User: The target is the DUF3047 domain-containing protein from Saccharospirillum.

Target sequence: MKLLTRQRVYIENERHCVTTQRMATRTCINTTLLLILAGLGSTNANTLPLDRIDNWRTHRFVGESTFSWRPEEQTLCMESNGTASARIWEADEPWRLTDTLSWQWQPTRVISEVDQRSREGDDFPGRVYVAVQHPIFFWRSRVLAYVHASDMAVNEHWPNPFTDQFHMWVVSTGDDMSWRSIERSIADDWETAFGDRPERFHAIGLMADSDNSGQSTRLCLRDLSVADTQ

Starting nanobody, numbered sequentially along the chain: QLQLVESGGGLVQAGGSLRLSCTASGSTGNMGWFRQGPGKEREFVAVIGRDGRSAYYVDSVKGRFTISRDNAKNTLYLQMNSLKSEDTAVYYCAAKEKNSILNFYWGKGTRVTVSS

Here is the predicted structure of the unmutated complex.
């Protein structure tokens, strides 16, 4: 049984104290700070700030896909309409490759009638990818992309048709609009994809694209987090 | 989008020298030189850090090639001395986008031919 402990310290702190307590917060209507540390050795979990998606670094391949935060549902929705772009969170401190990446997503409009392994069909309503930066040899940075595919089997994986520095991995499939929960051991998947195990990864990206097929896509995502599983 | 333009290629006799230049349209992070010989894949030649001091070379060019940069001019250089026929290639400039982990750009290349 994995024990995931999440430590969260929020911005919002204005003042100081962040907490709610029947007694202490009777005075401060504060954001409650809850520090939970547990597990074998130090266990850390971080939820990525999808609510601040506009602060993520944008990379545009073709036009710009739409990334919209929906506060009532605590959900980020990604849409493409013949476009391709990504939002990238670059870690201040790199995560360990042995960390676990997890999220949930709901595809609501998927790609149809193309071979998604081919250059012409390399379009996905959602990609969650992890990147390993080489600190000096910057052209050797590599990306493992977890995708929602239309007609492929879960765990199919292949080198991206445009570059073997990117590797594609199907984690959900079909046109059913249910929410799917994804949890990946990045180190195991990385070793299968690239044959090695670097110690750290440096960025997580969210991408929606349909620039090759010209179709429209929509996929919503929530609860994206990285947790130390050691 | 960052643009990179190489110049300085040409035909030179073995043992000779050439200096390549690459001008970027704006500020960059680390920059490097690559080359692609006839029938070969593109290979690393040299890379230099943004500070202009941290330089790394492929073994076959150490002692003969010197990478340098002038940040005020957004320009990367490769001084190539003691050229050999195996240095014949199209030389490409590459530059990492400033403040990005993943984005980098290639130039169009400049041809170097070393004759014996």
């Amino acid at each position: 049984m994995k024990l995931l402990t999440r430590q969260r310290v929020y911005i919002e702190n204005e003042r100081h104290c962040v907490t709610t307590q029947r007694m202490a917060t009777r005075t401060c209507i504060n954001t409650t700070l809850l520090l939970i540390l547990a597990g074998l050795g130090s266990t850390n979990a971080n939820t990525l700030p999808l609510d601040r998606i506009d602060n993520w670094r944008t990379h545009r391949f073709v036009g710009e896909s739409t990334f919209s935060w929906r506060p009532e549902e605590q959900t980020l929705c990604m849409e493409s309409n013949g476009t391709a772009s990504a939002r990238i969170w670059e870690a201040d401190e790199p995560w360990r490759l042995t960390d676990t990446l997890s999220w949930q997503w709901q595809p609501t409009r998927v790609i149809s009638e193309v071979d998604q392994r081919s250059r012409e069909g390399d379009d996905f309503p959602g990609r969650v990818y992890v990147a390993v930066q080489h600190p000096i040899f910057f052209w050797r940075s590599r990306v493992l992309a977890y995708v929602h595919a239309s007609d492929m089997a879960v765990n199919e994986h292949w080198p991206n048709p445009f570059t073997d520095q990117f590797h594609m991995w199907v984690v959900s499939t079909g046109d059913d609009m249910s929410w799917r929960s994804i949890e990946r051991s990045i180190a195991d998947d990385w070793e299968t994809a690239f044959g090695d195990r670097p110690e750290r990864f440096h960025a997580i990206g969210l991408m929606a694209d349909s620039d090759n097929s010209g179709q429209s896509t929509r996929l919503c995502l929530r609860d994206l987090s990285v947790a130390d599983t050691q | 989008q960052l643009q990179l333009v190489e110049s300085g290629g040409g035909l030179v006799q073995a043992g000779g020298s050439l200096r390549l230049s690459c001008t970027a349209s704006g500020s960059t992070g680390n920059m490097g030189w690559f080359r692609q010989g006839p029938g070969k894949e593109r290979e690393f030649v040299a890379v230099i850090g943004r500070d202009g001091r941290s330089a790394y070379y492929v073994d076959s060019v150490k002692g003969r090639f010197t990478i340098s940069r002038d940040n005020a001019k957004n320009t990367l250089y490769l001084q190539m001395n003691s050229l050999k026929s195996e240095d014949t290639a199209v030389y490409y400039c590459a530059a990492k986008e400033k403040n990005s982990i993943l984005n980098f750009y290639w130039g169009k290349g400049t041809r170097v031919t070393v004759s014996s």

The structures and outcomes discussed here are a model's predictions, plausible but untested by experiment. What does the first step, I101V in CDR3, do?

Model: It scores above the starting nanobody and becomes the working design. Val101 keeps isoleucine's backbone hydrogen bond to the target's Glu90 and its packing against Glu90, Gln133 and His202, and adds Ala203. The shorter branched side chain probably sits more easily against these strands.

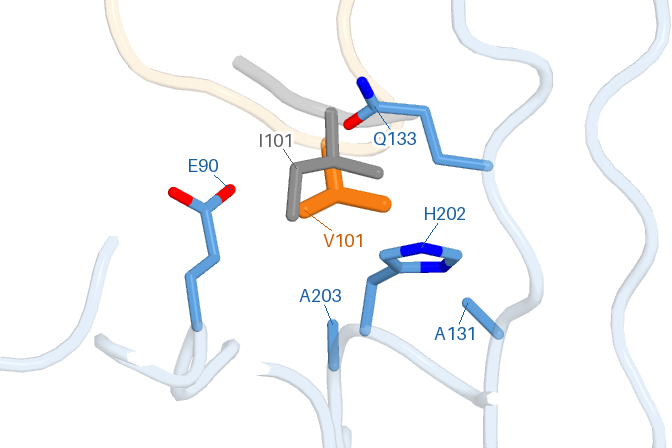
I101V, with the old side chain gray, the new one orange, and target residues Glu90, Ala131, Gln133, His202 and Ala203 blue. Each close-up shows one of several predicted models, with close polar atoms joined by dashes; the text goes by what most predictions agree on, which may be fewer bonds.

User: What about V47M, at the start of CDR2?

Model: The modelled interaction gets much weaker, so Val47 stays. Valine rests against Phe137, Phe138 and Trp139, an aromatic stretch of target loop. Methionine trades Phe137 for Ile136, and the binder's Asn30 loses its hydrogen bond to the Ile136 backbone. The longer side chain may disturb how this loop is seated.

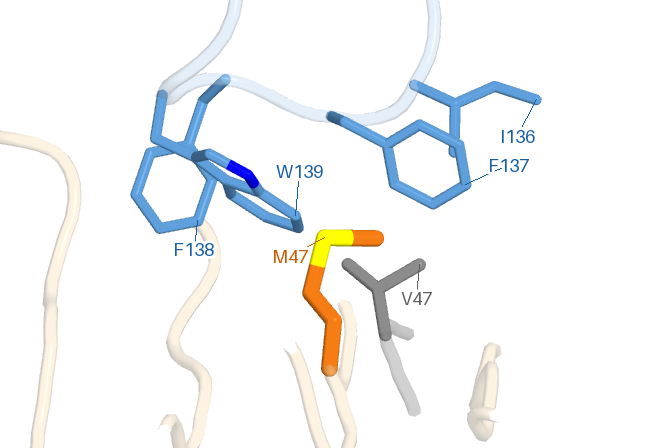
V47M beside target residues Ile136, Phe137, Phe138 and Trp139.

User: How does Y56A+K96N fare?

Model: It scores about level with the working design and is not adopted. At the far end of CDR2, Tyr56 touches the target's Ile136 and Phe137, whereas alanine reaches only Phe137. In CDR3, Asn96 meets the target's Phe138 as lysine does. The binder shifts, bringing Val47 against target Ile136 and letting Asn103 hydrogen-bond to the target's Thr58 backbone, which may offset any loss.

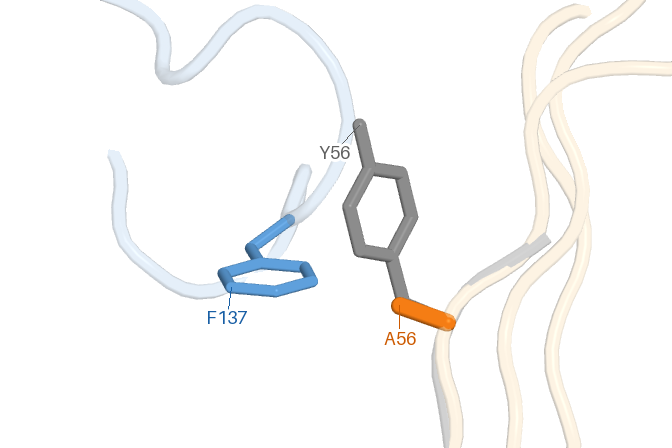
Y56A near target Phe137, with the old binder superimposed on the new pose.

User: And K96N+F104Y, both in CDR3?

Model: Predicted stability hardly changes, and the working design stands. Position 96 still contacts the target's Phe138, and either ring at 104 lies against Phe138 and Trp139. Backbone hydrogen bonds rearrange: Ser100 and Val101 gain them to target Gln133 and Ser141, while Asn99 loses its bond to target Arg57. Val47 also picks up target Ile136, but the exchanges seem to balance.

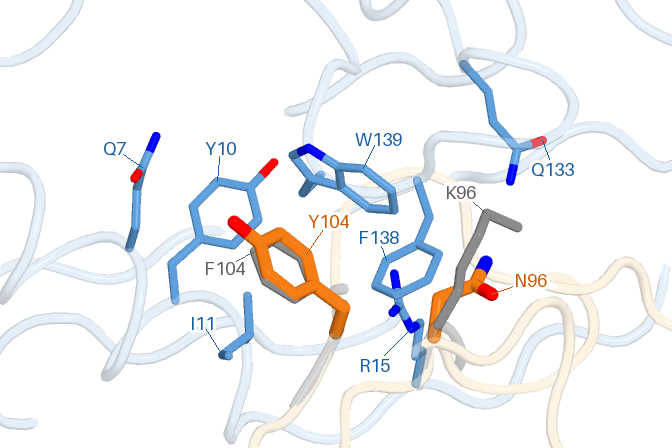
K96N+F104Y with target residues including Gln133, Phe138 and Trp139, the old binder overlaid on the new pose.

User: What happens with V47I+L102V?

Model: This pair is predicted to destabilize the complex severely and is dropped. In the working design, Val47 meets the target's aromatic loop and Leu102 reaches Ala131 and Val143 on its strands. The variant cannot be placed reliably, so its contacts are unknown. Crowding at 47 or lost reach at 102 could each be responsible.

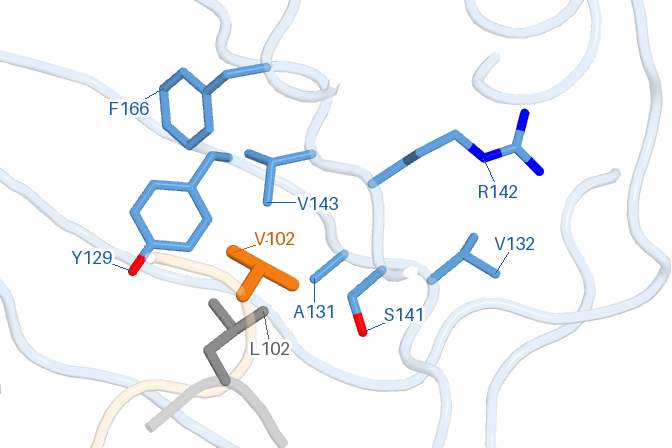
L102V among target residues including Tyr129, Ala131 and Val143.

User: What does A94V+S100E do?

Model: It makes little difference to the modelled interaction, and neither mutation is kept. Although the binder moves, position 94, at the base of CDR3, still touches the target's Phe138, and position 100 still lies against its Arg57. Glutamate could in principle pair with that arginine, but no new salt bridge appears.

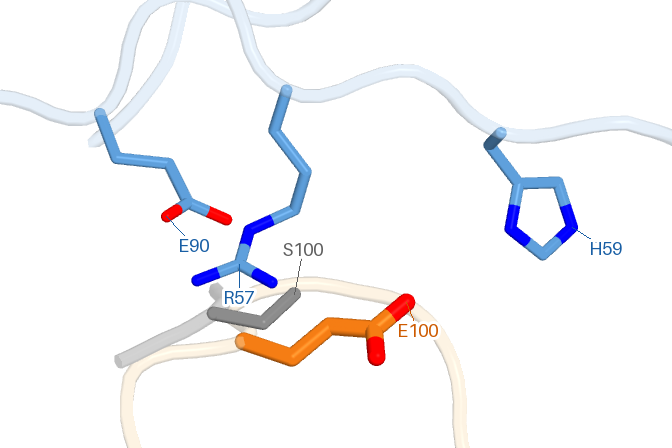
S100E with target residues Arg57, His59 and Glu90.

User: How about Y56A+K98L?

Model: The modelled interaction gets stronger, and both mutations join the working design. Ala56 again keeps the target's Phe137 and gives up Ile136, while Leu98 in CDR3, like lysine, only grazes target Arg57. The pose adjusts, but these contacts do not explain the gain. Y56A made no net difference alongside K96N, which hints at a role for Leu98 without isolating it.

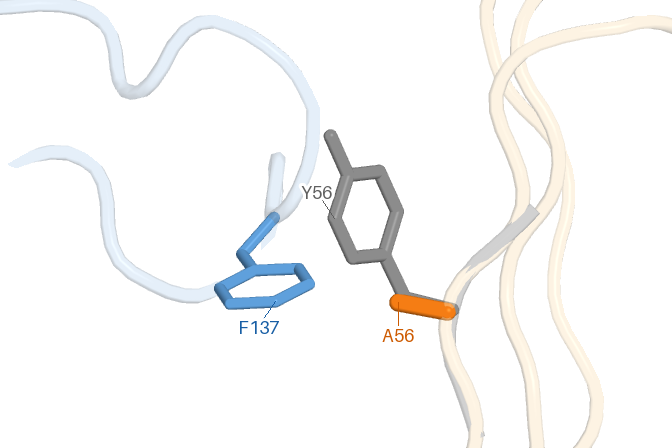
Y56A beside target Phe137, with the old binder laid over the new pose.

User: What follows from N103G in CDR3?

Model: It scores below the working design, so Asn103 remains. Asparagine lies against the target's His59 and hydrogen-bonds to it. Glycine holds no lasting contact, and the binder shifts. Losing that polar anchor is the likely cost, perhaps along with a more flexible loop.

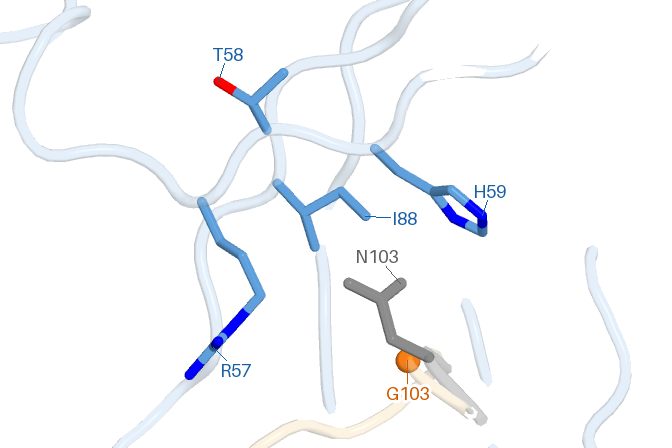
N103G with target residues Arg57, Thr58, His59 and Ile88.

User: And V47Y+G49P in CDR2?

Model: That variant scores far below the working design and is set aside. It has no dependable placement on the target. Tyrosine may be too bulky where Val47 meets the aromatic loop. Gly49 has no regular target contact, but proline restricts the backbone and could distort CDR2. This step cannot separate the two effects.

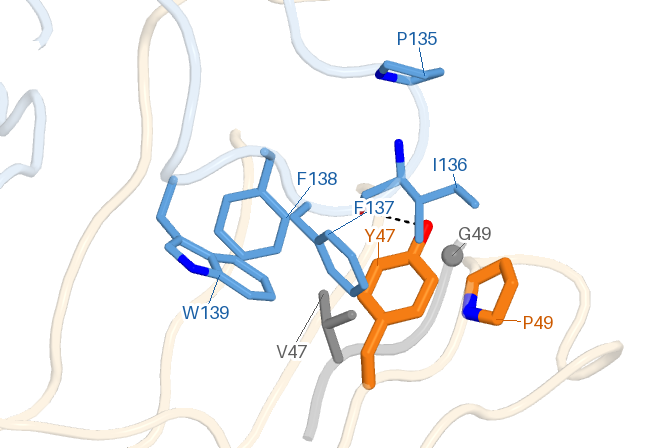
V47Y+G49P by the target loop from Pro135 to Trp139.

User: What is the effect of M31A+N99Y?

Model: It is predicted to destabilize the complex and is not carried forward. Position 31 in CDR1 just brushes the target's Phe138 either way, and Tyr99 retains the backbone hydrogen bond to target Arg57. The pose moves, but the contacts offer no clear cause. One possibility is that methionine supports the nanobody's own core.

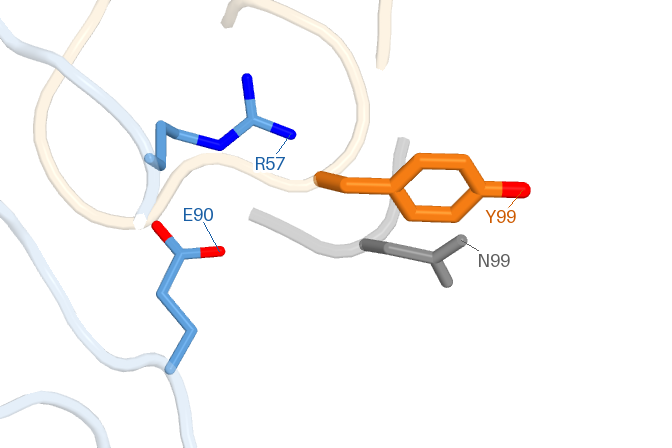
N99Y near target residues Arg57 and Glu90.

User: What does V47M do now that Ala56 and Leu98 are present?

Model: Again the modelled interaction becomes far weaker, and valine is retained. Met47 touches the target's Ile136 and Trp139 but loses both Phe137 and Phe138. The binder repositions, with framework residues Phe34, Glu41 and Arg42 meeting the target's Leu3, Lys2 and Met1. These contacts apparently cannot make up for a poorer fit at the aromatic loop.

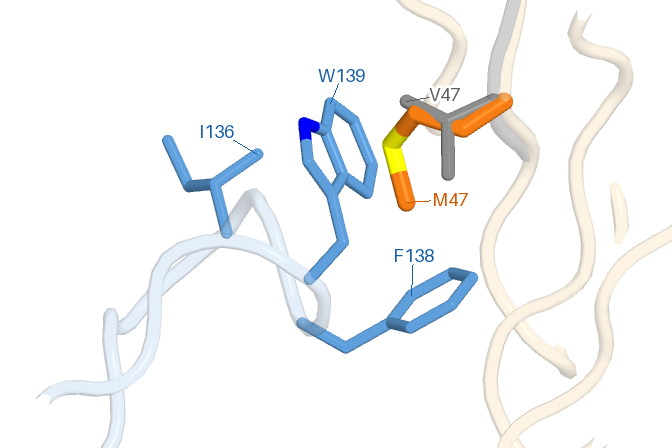
V47M with target Ile136, Phe138 and Trp139, the old binder superimposed on the new pose.

User: What about V101I, restoring the starting residue?

Model: A large destabilization is predicted, so Val101 stays. Isoleucine now lies against the target's Ile88 and Ala131, giving up Glu90, Gln133, His202 and Ala203. As the binder shifts, Glu97 loses its salt bridge to target Arg57, and Ser100 loses its contact with Arg57 and its hydrogen bond to Glu90. One extra carbon seems enough to unseat CDR3 in this background.

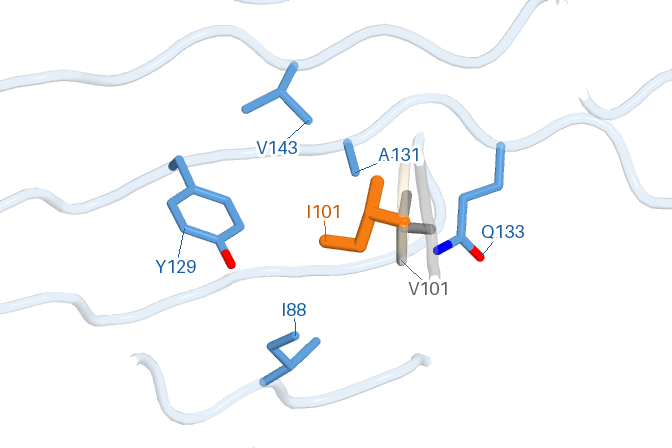
V101I with target Ile88, Tyr129, Ala131, Gln133 and Val143, the old binder overlaid on the new pose.

User: How does A55T+F104Y compare?

Model: It scores above the working design and replaces it. Neither alanine nor threonine at 55 in CDR2 contacts the target consistently, and Tyr104 preserves the aromatic packing against the target's Phe138 and Trp139. The pose changes, but the contacts at these two positions leave the gain unexplained, and neither mutation can be credited alone.

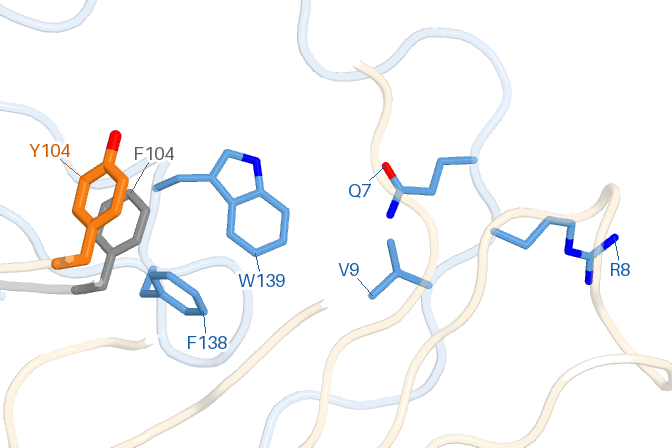
F104Y with target residues Gln7, Arg8, Val9, Phe138 and Trp139.

User: And K96N by itself?

Model: The modelled interaction is essentially unchanged, so Lys96 stays. Asparagine still touches the target's Phe138 but lacks lysine's hydrogen bond to Gln133, and Ser100 loses its bond to target Glu90. New backbone hydrogen bonds from Ser100 to target Gln133 and from Val101 to target Ser141 appear to compensate.

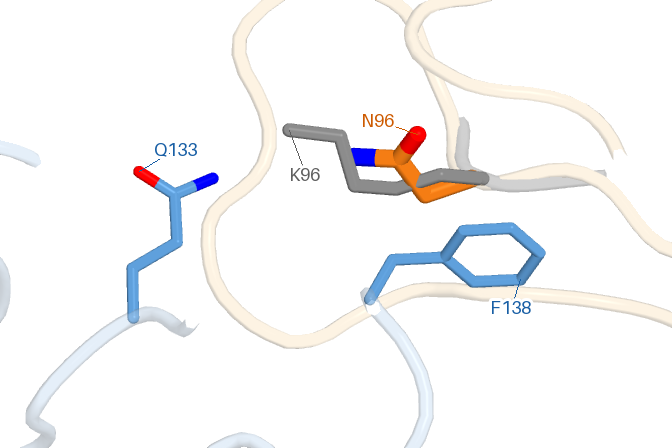
K96N beside target residues Gln133 and Phe138.

User: What comes of N30V+N103D?

Model: It scores far below the working design and is discarded, with no trustworthy pose to inspect. Asn30 in CDR1 hydrogen-bonds to the target backbone at Pro135 and Ile136, which valine's side chain cannot do. Asn103 bonds to the target's His59 and Thr58 backbone, and aspartate replaces its hydrogen-bond donor with a negative charge. Either change could account for the result.

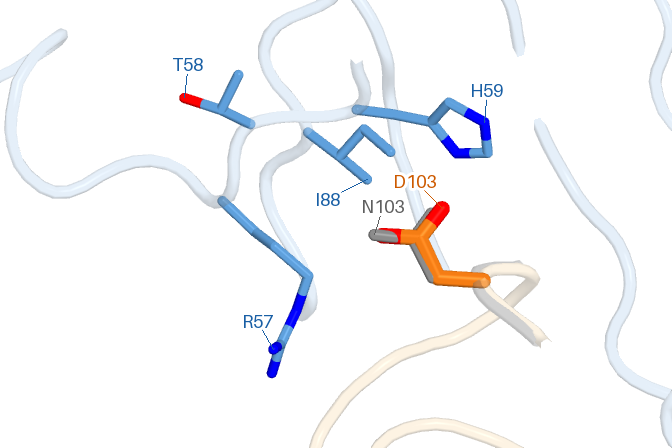
N103D with target Arg57, Thr58, His59 and Ile88, the variant laid onto the earlier design's pose.

User: Which design ranks highest overall?

Model: The one carrying A55T+Y56A+K98L+I101V+F104Y. It scores far above the start, and its interface is predicted with moderate confidence.

Final sequence: QLQLVESGGGLVQAGGSLRLSCTASGSTGNMGWFRQGPGKEREFVAVIGRDGRSTAYVDSVKGRFTISRDNAKNTLYLQMNSLKSEDTAVYYCAAKELNSVLNYYWGKGTRVTVSS

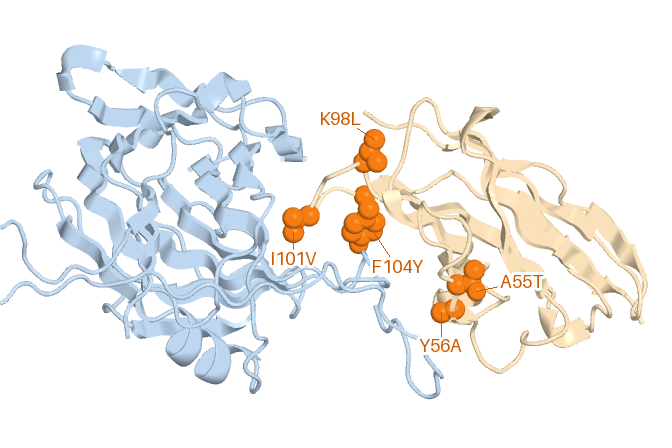
The whole final complex, with the target pale blue, the binder pale orange and side chains that differ from the start as orange spheres.

User: What does this target want from a binder?

Model: The predictions favor a hydrophobic cradle for the target loop from Ile136 to Trp139. The binder's Phe34, Phe44 and Tyr104 surround Trp139, while Ala94, Lys96 and Tyr104 meet Phe138, and Ala56 touches Phe137. Compact Val47 contacts this whole stretch, and Asn30 hydrogen-bonds to the loop's backbone.

Along the target's strands, they favor a small branched valine at binder position 101, with Leu102 against target Ile88, Tyr129, Ala131 and Val143. Polar contacts flank this patch: the binder's acidic Glu97 pairs with Arg57, Ser100 bonds to Glu90, and Asn103 bonds to Thr58 and His59.

Binder positions 94, 96 and 100 appear to tolerate the substitutions tried, while Thr55 with Tyr104, and Ala56 with Leu98, are supported only as pairs. The clearest things to avoid are methionine at 47, isoleucine at 101 and glycine at 103. Paired mutations also suggest caution with other large residues at 47, proline at 49, a shorter side chain at 102, M31A+N99Y, and losing the amides at 30 and 103.